# Reading a Minibinder Interface, Mutant by Mutant

The target is an unannotated protein from an Actinomycetes bacterium; the sequence used may be just one of its domains.

Target sequence: MIDDITMMIQAQRDAAWSEVARRLAHEIKNPLTPIQLSAERIKHKLGAKLNKDDTDVLNKAVATIVNQVDAMKGLSGDSSPWKLK

Starting minibinder, the first parent sequence: SDEKEEKLVKKAIKFLKELGKLPGPPIETILRTLIALILVAIVDPEIGEEIAKTAKSTIDRIKKESTSKDEKKFLDKLSKFIKEVLEFLKNQ

A model of the two together, with the target as the first chain:
Amino acid sequence: MIDDITMMIQAQRDAAWSEVARRLAHEIKNPLTPIQLSAERIKHKLGAKLNKDDTDVLNKAVATIVNQVDAMKGLSGDSSPWKLK
Amino acid sequence: SDEKEEKLVKKAIKFLKELGKLPGPPIETILRTLIALILVAIVDPEIGEEIAKTAKSTIDRIKKESTSKDEKKFLDKLSKFIKEVLEFLKNQ
Repeated sequence: MIDDITMMIQAQRDAAWSEVARRLAHEIKNPLTPIQLSAERIKHKLGAKLNKDDTDVLNKAVATIVNQVDAMKGLSGDSSPWKLK
Repeated sequence: SDEKEEKLVKKAIKFLKELGKLPGPPIETILRTLIALILVAIVDPEIGEEIAKTAKSTIDRIKKESTSKDEKKFLDKLSKFIKEVLEFLKNQ
């Protein structure tokens, strides 16, 4: 039953973070496709120079940015030139 | 050039590893996204300065509103790192 209070606290934090994310998405909206392409380039450029643990961390960060960038596009609007490939 | 870029990427990865020790999934997700954006900024100077400036402004706001001493310390270190990234980008 404590789960209901926890979910309410998380909902308020999610709302505050949604405002930050919306603002961020608006400010970086135009370069989102270049961001995705550059993230893939990081993996290829640095993969051999990083140990396995650092490479796994890098790969997770790249996956995160791809997913979060798509969510940010939704917060700022869905009509973006780089969205159509 | 590539050596400096690699050093900055490794520092960003270190921040990603330390991020998991901060409380709460919502702030962790936003901070992970911001650090990943900084990674992009390091490797793509043509769009990187705008991204890094935005990330720094966002981090500084989060730091100002934070009530956690550990969180503020992490964000302060991250903000200083982004300043280092911005200096790298201005020399590109």

Nothing here was measured in a laboratory: the structures and every effect on binding are model predictions.

## 1. Positions 13, 32 and 37

This mutant combines I to R at position 13, R to E at position 32 and L to M at position 37. In the parent sequence, I13 on helix 1 lies against the target's L50, D54 and V57. On helix 2, R32 rests on the target's T64, and L37 on its L24, I35 and I65.

In the event of these replacements, predicted affinity for the target will probably decrease sharply, so the parent sequence stays. The model finds no trustworthy placement, leaving no new contacts to read. One likely factor is the charge that R brings to a spot where I met L50 and V57.

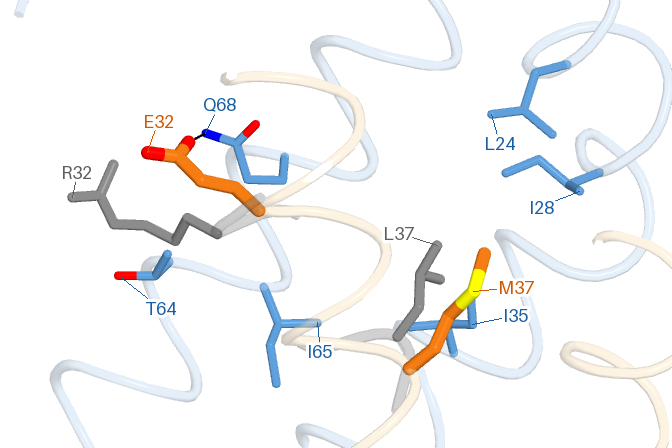
L to M at position 37 and R to E at position 32, near target residues L24, I35, T64 and I65; old side chains are gray, new ones orange and the target's blue. The close-ups each come from a single predicted structure, whose polar contacts are dashed; the text counts only contacts that most of the models share.

## 2. Positions 43, 54 and 61

Here V becomes W at position 43, T becomes R at position 54 and R becomes E at position 61. V43, late in helix 2, touches the target's S38 and I42, and its backbone hydrogen-bonds to R41. On helix 3, T54 meets the target's E27, while R61 lies against R23, a residue of like charge.

With these replacements, the predicted hold of the binder on the target loosens greatly, and the parent sequence is kept. Again no reliable pose emerges. The two charge changes look reasonable on paper, so the much bulkier W is a plausible culprit, though nothing isolates it.

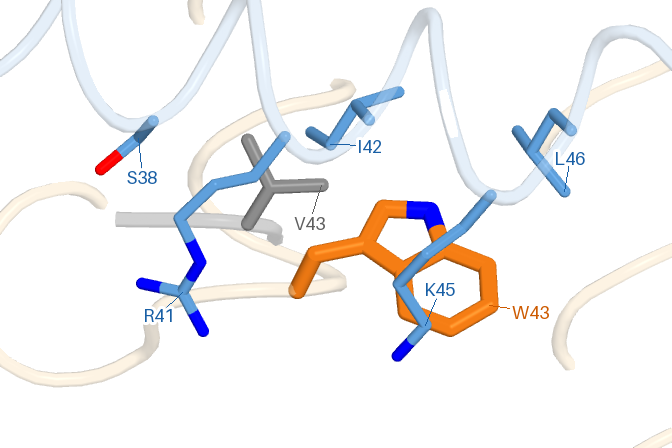
V to W at position 43, near target residues S38, R41 and I42.

## 3. Positions 26 and 68

The replacements are P to K at position 26, at the start of helix 2, and S to P at position 68, in a loop. Neither old residue has a steady contact with the target.

Owing to this pair, the complex is predicted to strengthen, and both replacements enter the parent sequence. K26 now hydrogen-bonds to the target's S18 and lies against it, P68 rests on R13, and the binder's T33 gains W82. A likely reason is that K offers a polar group to S18 where P had none.

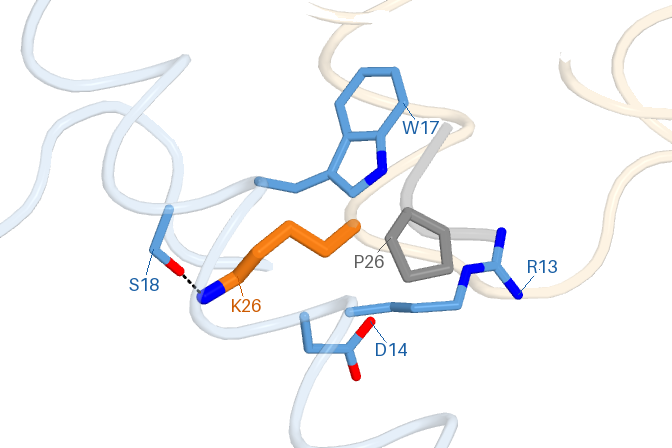
P to K at position 26, near target residues R13, D14, W17 and S18.

## 4. Positions 17 and 71

K becomes L at position 17 and E becomes Q at position 71. At the end of helix 1, K17 forms a salt bridge with the target's D54 and touches V57. On helix 4, E71 forms a salt bridge with the target's R13.

With the parent sequence as the baseline, this mutant lowers predicted affinity for the target and is dropped. L17 keeps V57 but loses D54, and Q71 only grazes W17. Losing two charge pairs together probably explains the drop, without showing which matters more.

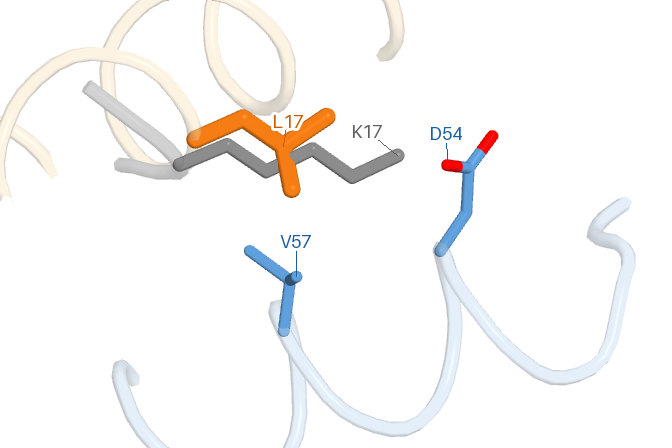
K to L at position 17, near target residues D54 and V57.

## 5. Positions 51, 62 and 71

This mutant carries I to R at position 51, I to V at position 62 and E to N at position 71. On helix 3, I51 sits against the target's I35, and I62 against W17 and V20. E71 holds its salt bridge with R13.

In the event of these replacements, predicted affinity will probably decrease by a large margin; the parent sequence remains. The whole pose shifts. R51 only skims the target's I28 and K29, V62 keeps V20 but not W17, and N71 touches W17 instead of pairing with R13. A charged R probably suits the apolar neighborhood of I35 poorly.

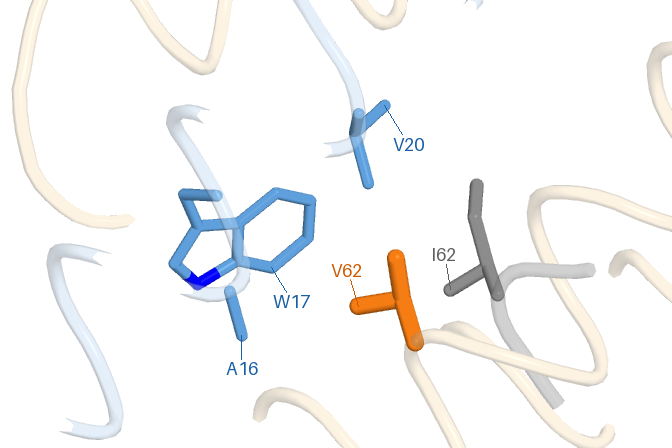
I to V at position 62, near target residues A16, W17 and V20.

## 6. Positions 31, 32 and 71

Now L becomes A at position 31, R becomes G at position 32 and E becomes D at position 71. L31 touches the target's W17. R32 lies along K60, A61 and T64, despite sharing K60's positive charge. E71 pairs with R13.

With these replacements, the predicted hold on the target loosens, and the parent sequence is retained. A31 still reaches W17 and D71 still pairs with R13, but G32 has no steady contact. Since G has no side chain to offer, that loss may contribute.

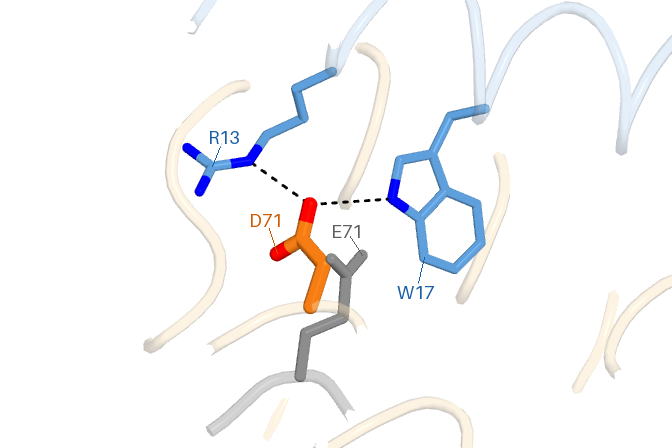
E to D at position 71, near target residues R13 and W17.

## 7. Positions 37 and 39

Both replacements are L to F, at positions 37 and 39 of helix 2. L37 touches the target's L24, I28, I35 and I65; L39 lies lightly near I42, L58 and A61.

Owing to this pair, the complex is predicted to weaken, so neither change is kept. F37 loses I28, and F39 settles on L58 and A61. The pose also shifts, and K26 loses its hydrogen bond to S18. The larger aromatic rings may be hard to accommodate here.

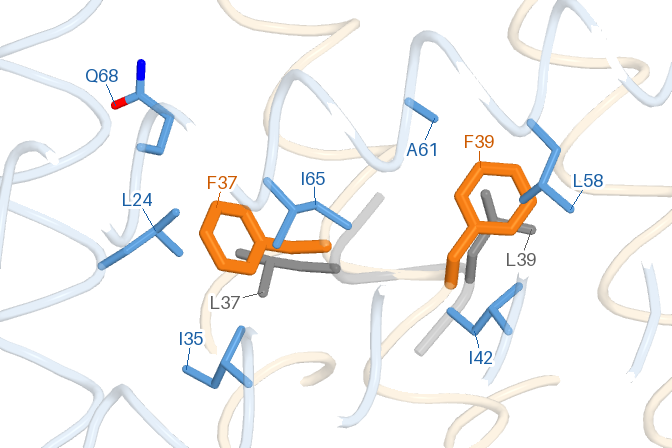
L to F at positions 37 and 39, near target residues L24, I35, L58, A61 and I65.

## 8. Positions 36, 44 and 62

A becomes V at position 36, D becomes N at position 44 and I becomes L at position 62. A36 touches the target's A61 and I65. D44, in the loop after helix 2, hydrogen-bonds to S38, and I62 meets W17 and V20.

With the parent sequence as the baseline, this mutant lowers predicted affinity and is set aside. Yet V36 and L62 keep the old contacts, and N44 hydrogen-bonds to both S38 and R41. The contacts do not explain the result.

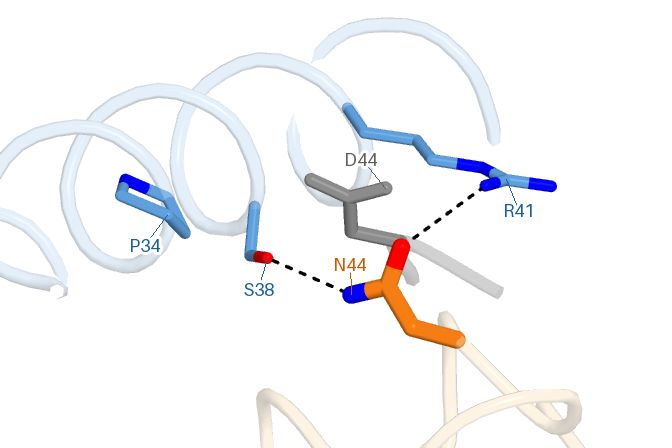
D to N at position 44, near target residues P34, S38 and R41.

## 9. Positions 27, 36 and 39

Three helix 2 replacements meet here: I to M at position 27, A to M at position 36 and L to Y at position 39. I27 touches the target's W17, A36 touches A61 and I65, and L39 lies lightly near I42, L58 and A61.

In the event of these replacements, predicted affinity will probably decrease heavily, and the parent sequence stands. No dependable pose is found. M is much larger than A, so crowding at position 36 is one possible cause.

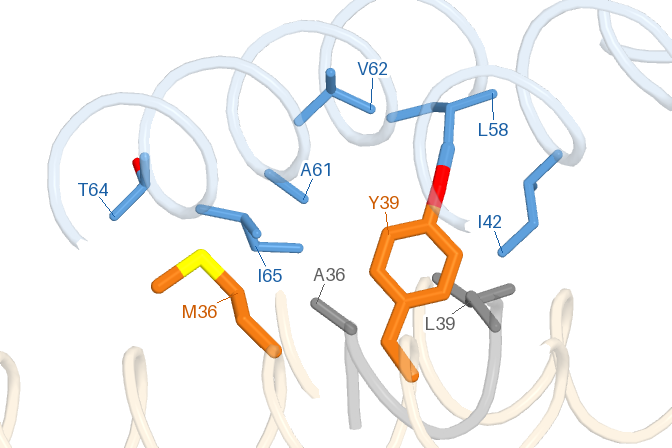
A to M at position 36 and L to Y at position 39, near target residues I42, L58, A61 and I65.

## 10. Positions 16 and 71

L becomes V at position 16 and E becomes W at position 71. L16, on helix 1, touches the target's V57 and A61, while E71 pairs with R13.

With these replacements, the predicted hold on the target loosens severely, so the parent sequence carries on. The model offers no credible pose. W has no negative charge to pair with R13, a probable part of the loss.

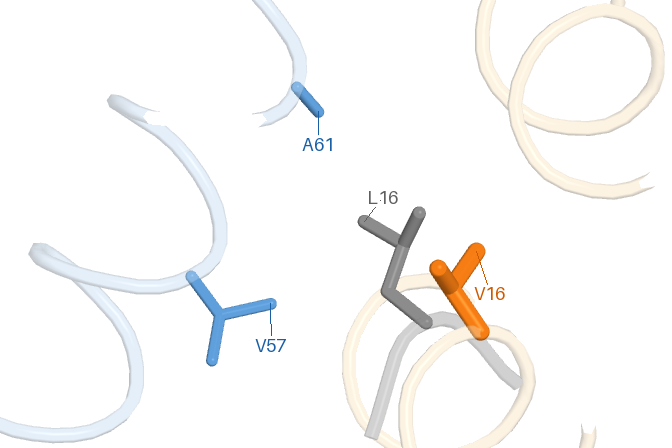
L to V at position 16, laid onto the earlier design's pose, near target residues V57 and A61.

## 11. Positions 27, 54 and 65

The replacements are I to A at position 27, T to I at position 54 and E to V at position 65. I27 touches the target's W17, T54 touches E27, and E65, late in helix 3, has no steady contact.

Owing to this trio, the complex is predicted to strengthen, and all three replacements join the parent sequence. A27 keeps W17, I54 adds I28 to E27, and V65 now meets A16. The added apolar contacts probably help, though no single replacement can claim the gain.

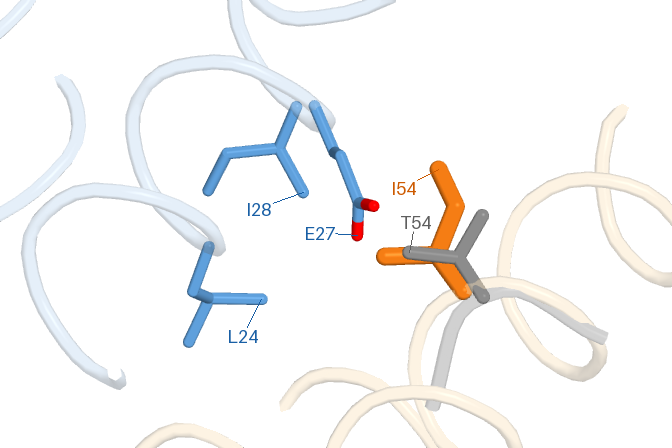
T to I at position 54, near target residues L24, E27 and I28.

## 12. Positions 47 and 54

I becomes V at position 47 and I becomes L at position 54. I47, in the loop before helix 3, touches the target's P34 and I35; I54 touches E27 and I28.

With the parent sequence as the baseline, this mutant lowers predicted affinity and is not adopted. V47 keeps only P34, while L54 exchanges I28 for L24. The smaller V probably covers less of the target.

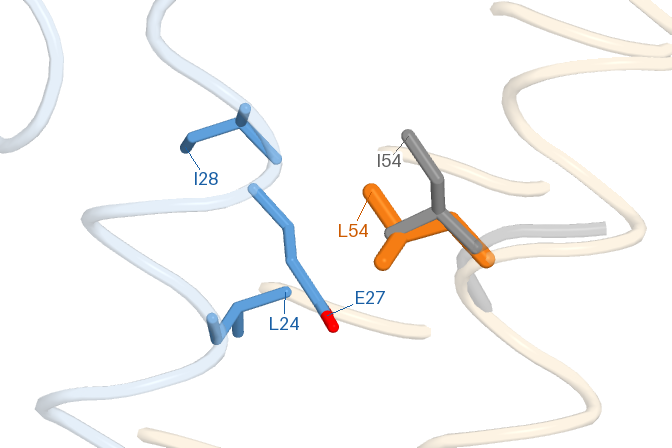
I to L at position 54, near target residues L24, E27 and I28.

## 13. Positions 50, 58 and 61

On helix 3, E becomes V at position 50, T becomes A at position 58 and R becomes H at position 61. E50 touches the target's P31, and T58 brushes V20, L24 and E27. R61 pairs with E27 but sits close to the like-charged R23.

In the event of these replacements, predicted affinity will probably stay put, so the parent sequence is left as it is. V50 loses steady contact, A58 only brushes V20, and H61 hydrogen-bonds to E19. Losing R61's attraction to E27 may be balanced by relief from R23.

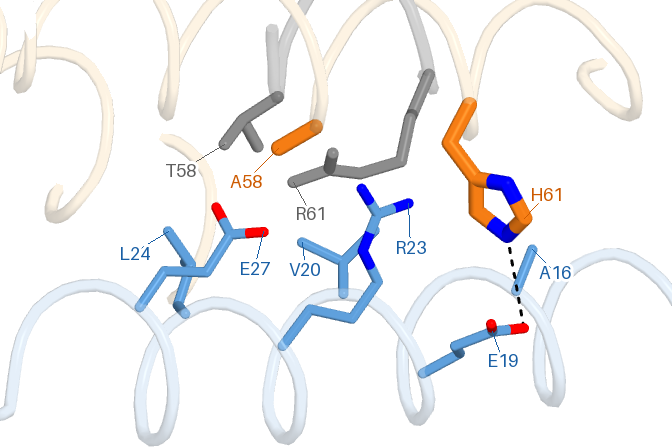
R to H at position 61 and T to A at position 58, near target residues E19, V20, R23, L24 and E27.

## 14. Positions 16, 31 and 37

This mutant has L to I at position 16, L to F at position 31 and L to V at position 37. L16 touches the target's V57 and A61, L31 touches W17, and L37 touches L24, I35 and I65.

With these replacements, the predicted hold on the target loosens drastically; the parent sequence is kept. I16 loses A61 and F31 keeps W17. V37 keeps I65 and gains I28, but gives up L24 and I35, perhaps because V is smaller than L.

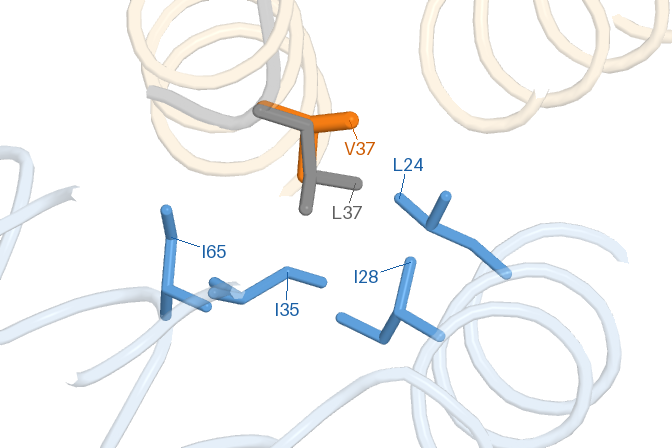
L to V at position 37, near target residues L24, I28, I35 and I65.

## 15. Positions 6, 40 and 53

E becomes L at position 6, V becomes I at position 40 and K becomes N at position 53. E6, on helix 1, touches the target's K49. V40, on helix 2, touches S38 and A39. K53, on helix 3, has no steady contact.

Owing to this trio, the complex is predicted to strengthen, and all three replacements are carried forward. L6 only skims K49 and L50, and N53 still touches nothing steadily. I40 adds I42 to its old contacts, and its larger apolar side chain may account for part of the gain.

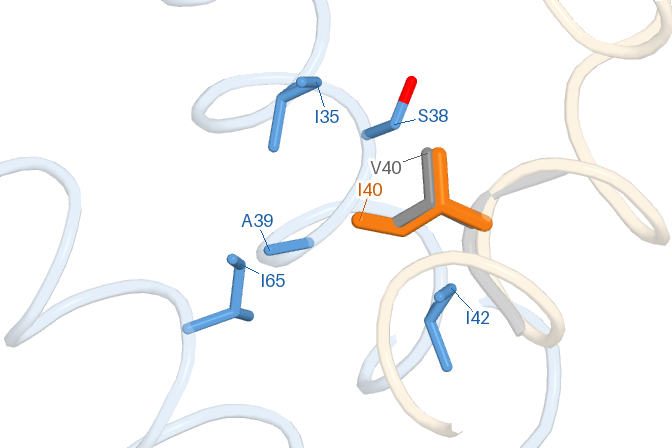
V to I at position 40, near target residues S38, A39 and I42.

## 16. Positions 29, 51 and 61

T becomes N at position 29, I becomes L at position 51 and R becomes M at position 61. T29 grazes the target's T64, Q68, K83 and L84. I51 touches P31 and I35, and R61 pairs with E27 beside R23.

With the parent sequence as the baseline, this mutant keeps predicted affinity about level and is not carried forward. N29 meets W82, L51 holds P31 and I35, and M61 touches V20 and R23 without the salt bridge. L and I are similar in size and both apolar, which fits the unchanged contacts at position 51.

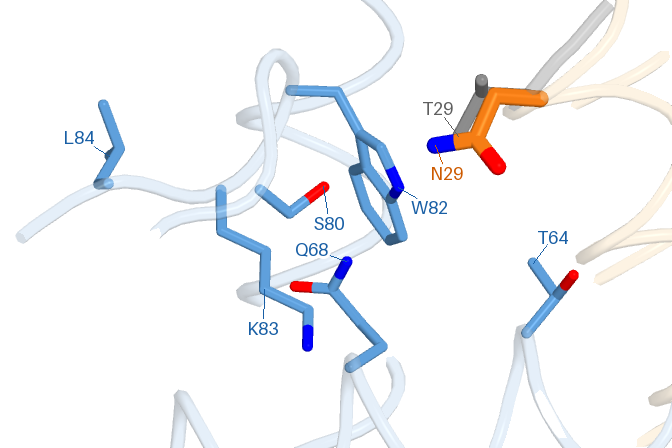
T to N at position 29, near target residues T64, Q68, W82, K83 and L84.

## 17. Positions 16 and 29

L becomes Y at position 16 and T becomes I at position 29. L16 touches the target's V57 and A61; T29 grazes T64, Q68, K83 and L84.

In the event of this pair, predicted affinity will probably stay about where it is, and the parent sequence remains. Y16 keeps both contacts, adds K60, and hydrogen-bonds to K60's backbone and to T64. I29 rests on Q68. Meanwhile the binder's R32 loses K60 and A61, which may offset what Y16 gains.

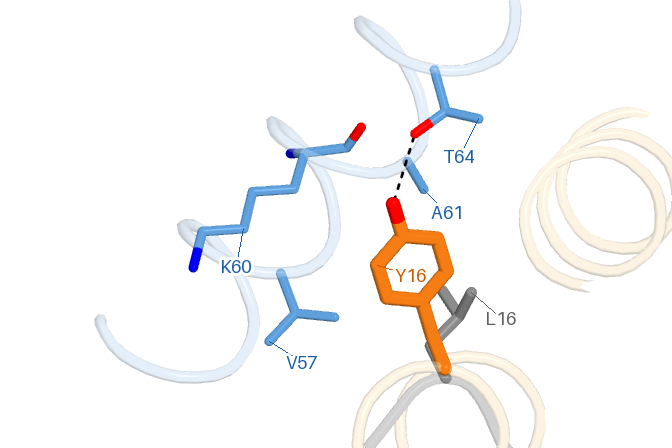
L to Y at position 16, near target residues V57, K60, A61 and T64.

## 18. Positions 16 and 32

L becomes F at position 16 and R becomes V at position 32. L16 touches the target's V57 and A61, while R32 lies along K60, A61 and T64.

With these replacements, the predicted hold on the target loosens, and the parent sequence stays. F16 keeps both contacts, but V32 retains only T64. The shorter V probably cannot cover what R did.

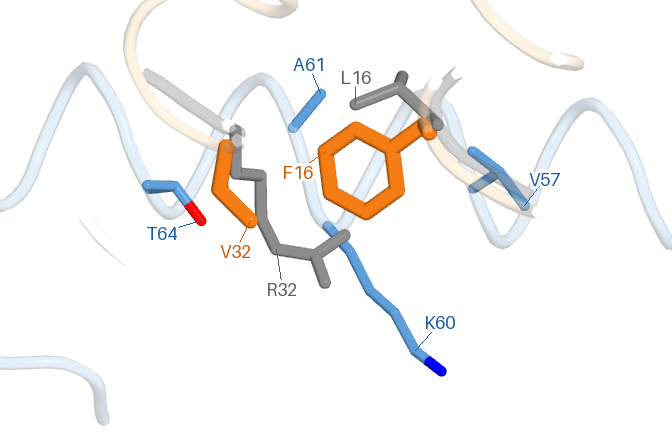
R to V at position 32 and L to F at position 16, near target residues V57, K60, A61 and T64.

## 19. Positions 44 and 54

D becomes E at position 44 and I becomes N at position 54. D44 hydrogen-bonds to the target's S38 and forms a salt bridge with R41; I54 touches E27 and I28.

Owing to this pair, the complex is predicted to weaken, and neither replacement is kept. E44 retains the salt bridge but loses the hydrogen bond, while N54 keeps E27 and loses I28. Polar N is probably a poorer partner for I28 than apolar I.

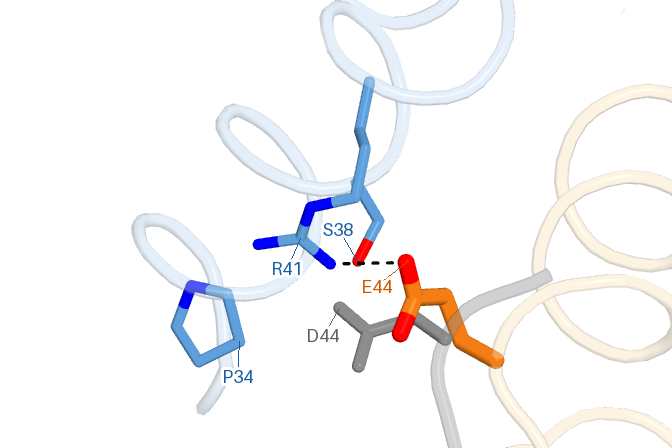
D to E at position 44, near target residues P34, S38 and R41.

## The best design

The overall best is the parent sequence as it stood after mutant 15, predicted to bind far better than the start. It carries K26, P68, A27, I54, V65, L6, I40 and N53.

Final sequence: SDEKELKLVKKAIKFLKELGKLPGPKAETILRTLIALILIAIVDPEIGEEIANIAKSTIDRIKKVSTPKDEKKFLDKLSKFIKEVLEFLKNQ

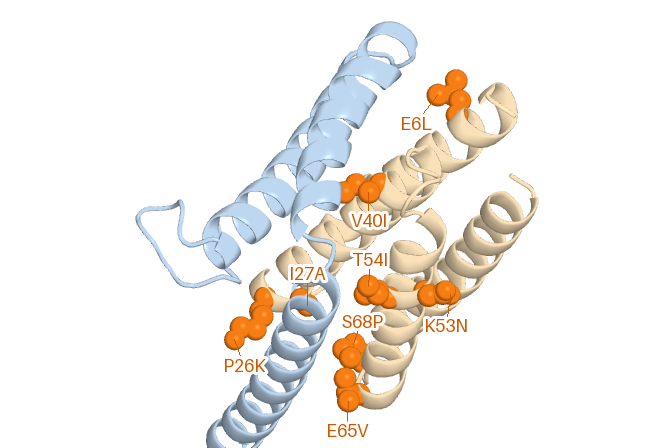
The whole final complex, with the target pale blue, the binder pale orange and the side chains that differ from the start as orange spheres.

## What this target wants from a binder

The predictions favor an apolar helix 2. L37 faces the target's L24, I28, I35 and I65, and M, F and V there all came in weaker mutants. A36 sits against A61 and I65, where the larger V and M fared no better. I40 extends this surface to I42. Near the target's W17, a small A at position 27 belongs to a stronger mutant, and K26 adds a polar link to S18.

On helix 3, position 54 seems best served by I, which reaches I28; L and N lost that contact in weaker mutants. Position 51 accepts L as well as I, but the mutant with a charged R there fell far.

Charge matters at the edges. E71 faces R13, K17 faces D54 and D44 faces R41. Every mutant that altered one of these was predicted weaker, even when D71 or E44 kept the salt bridge, but other replacements always came along, so the evidence is shared.

Some positions look forgiving: 29, 50 and 58 changed without predicted loss, as did 61 when it became H or M. Position 16 held level as Y, while V, I and F appeared in weaker mutants. The predictions advise against charge in the apolar patches, abrupt gains in bulk on helix 2, and trimming R32, whose long side chain spans K60, A61 and T64.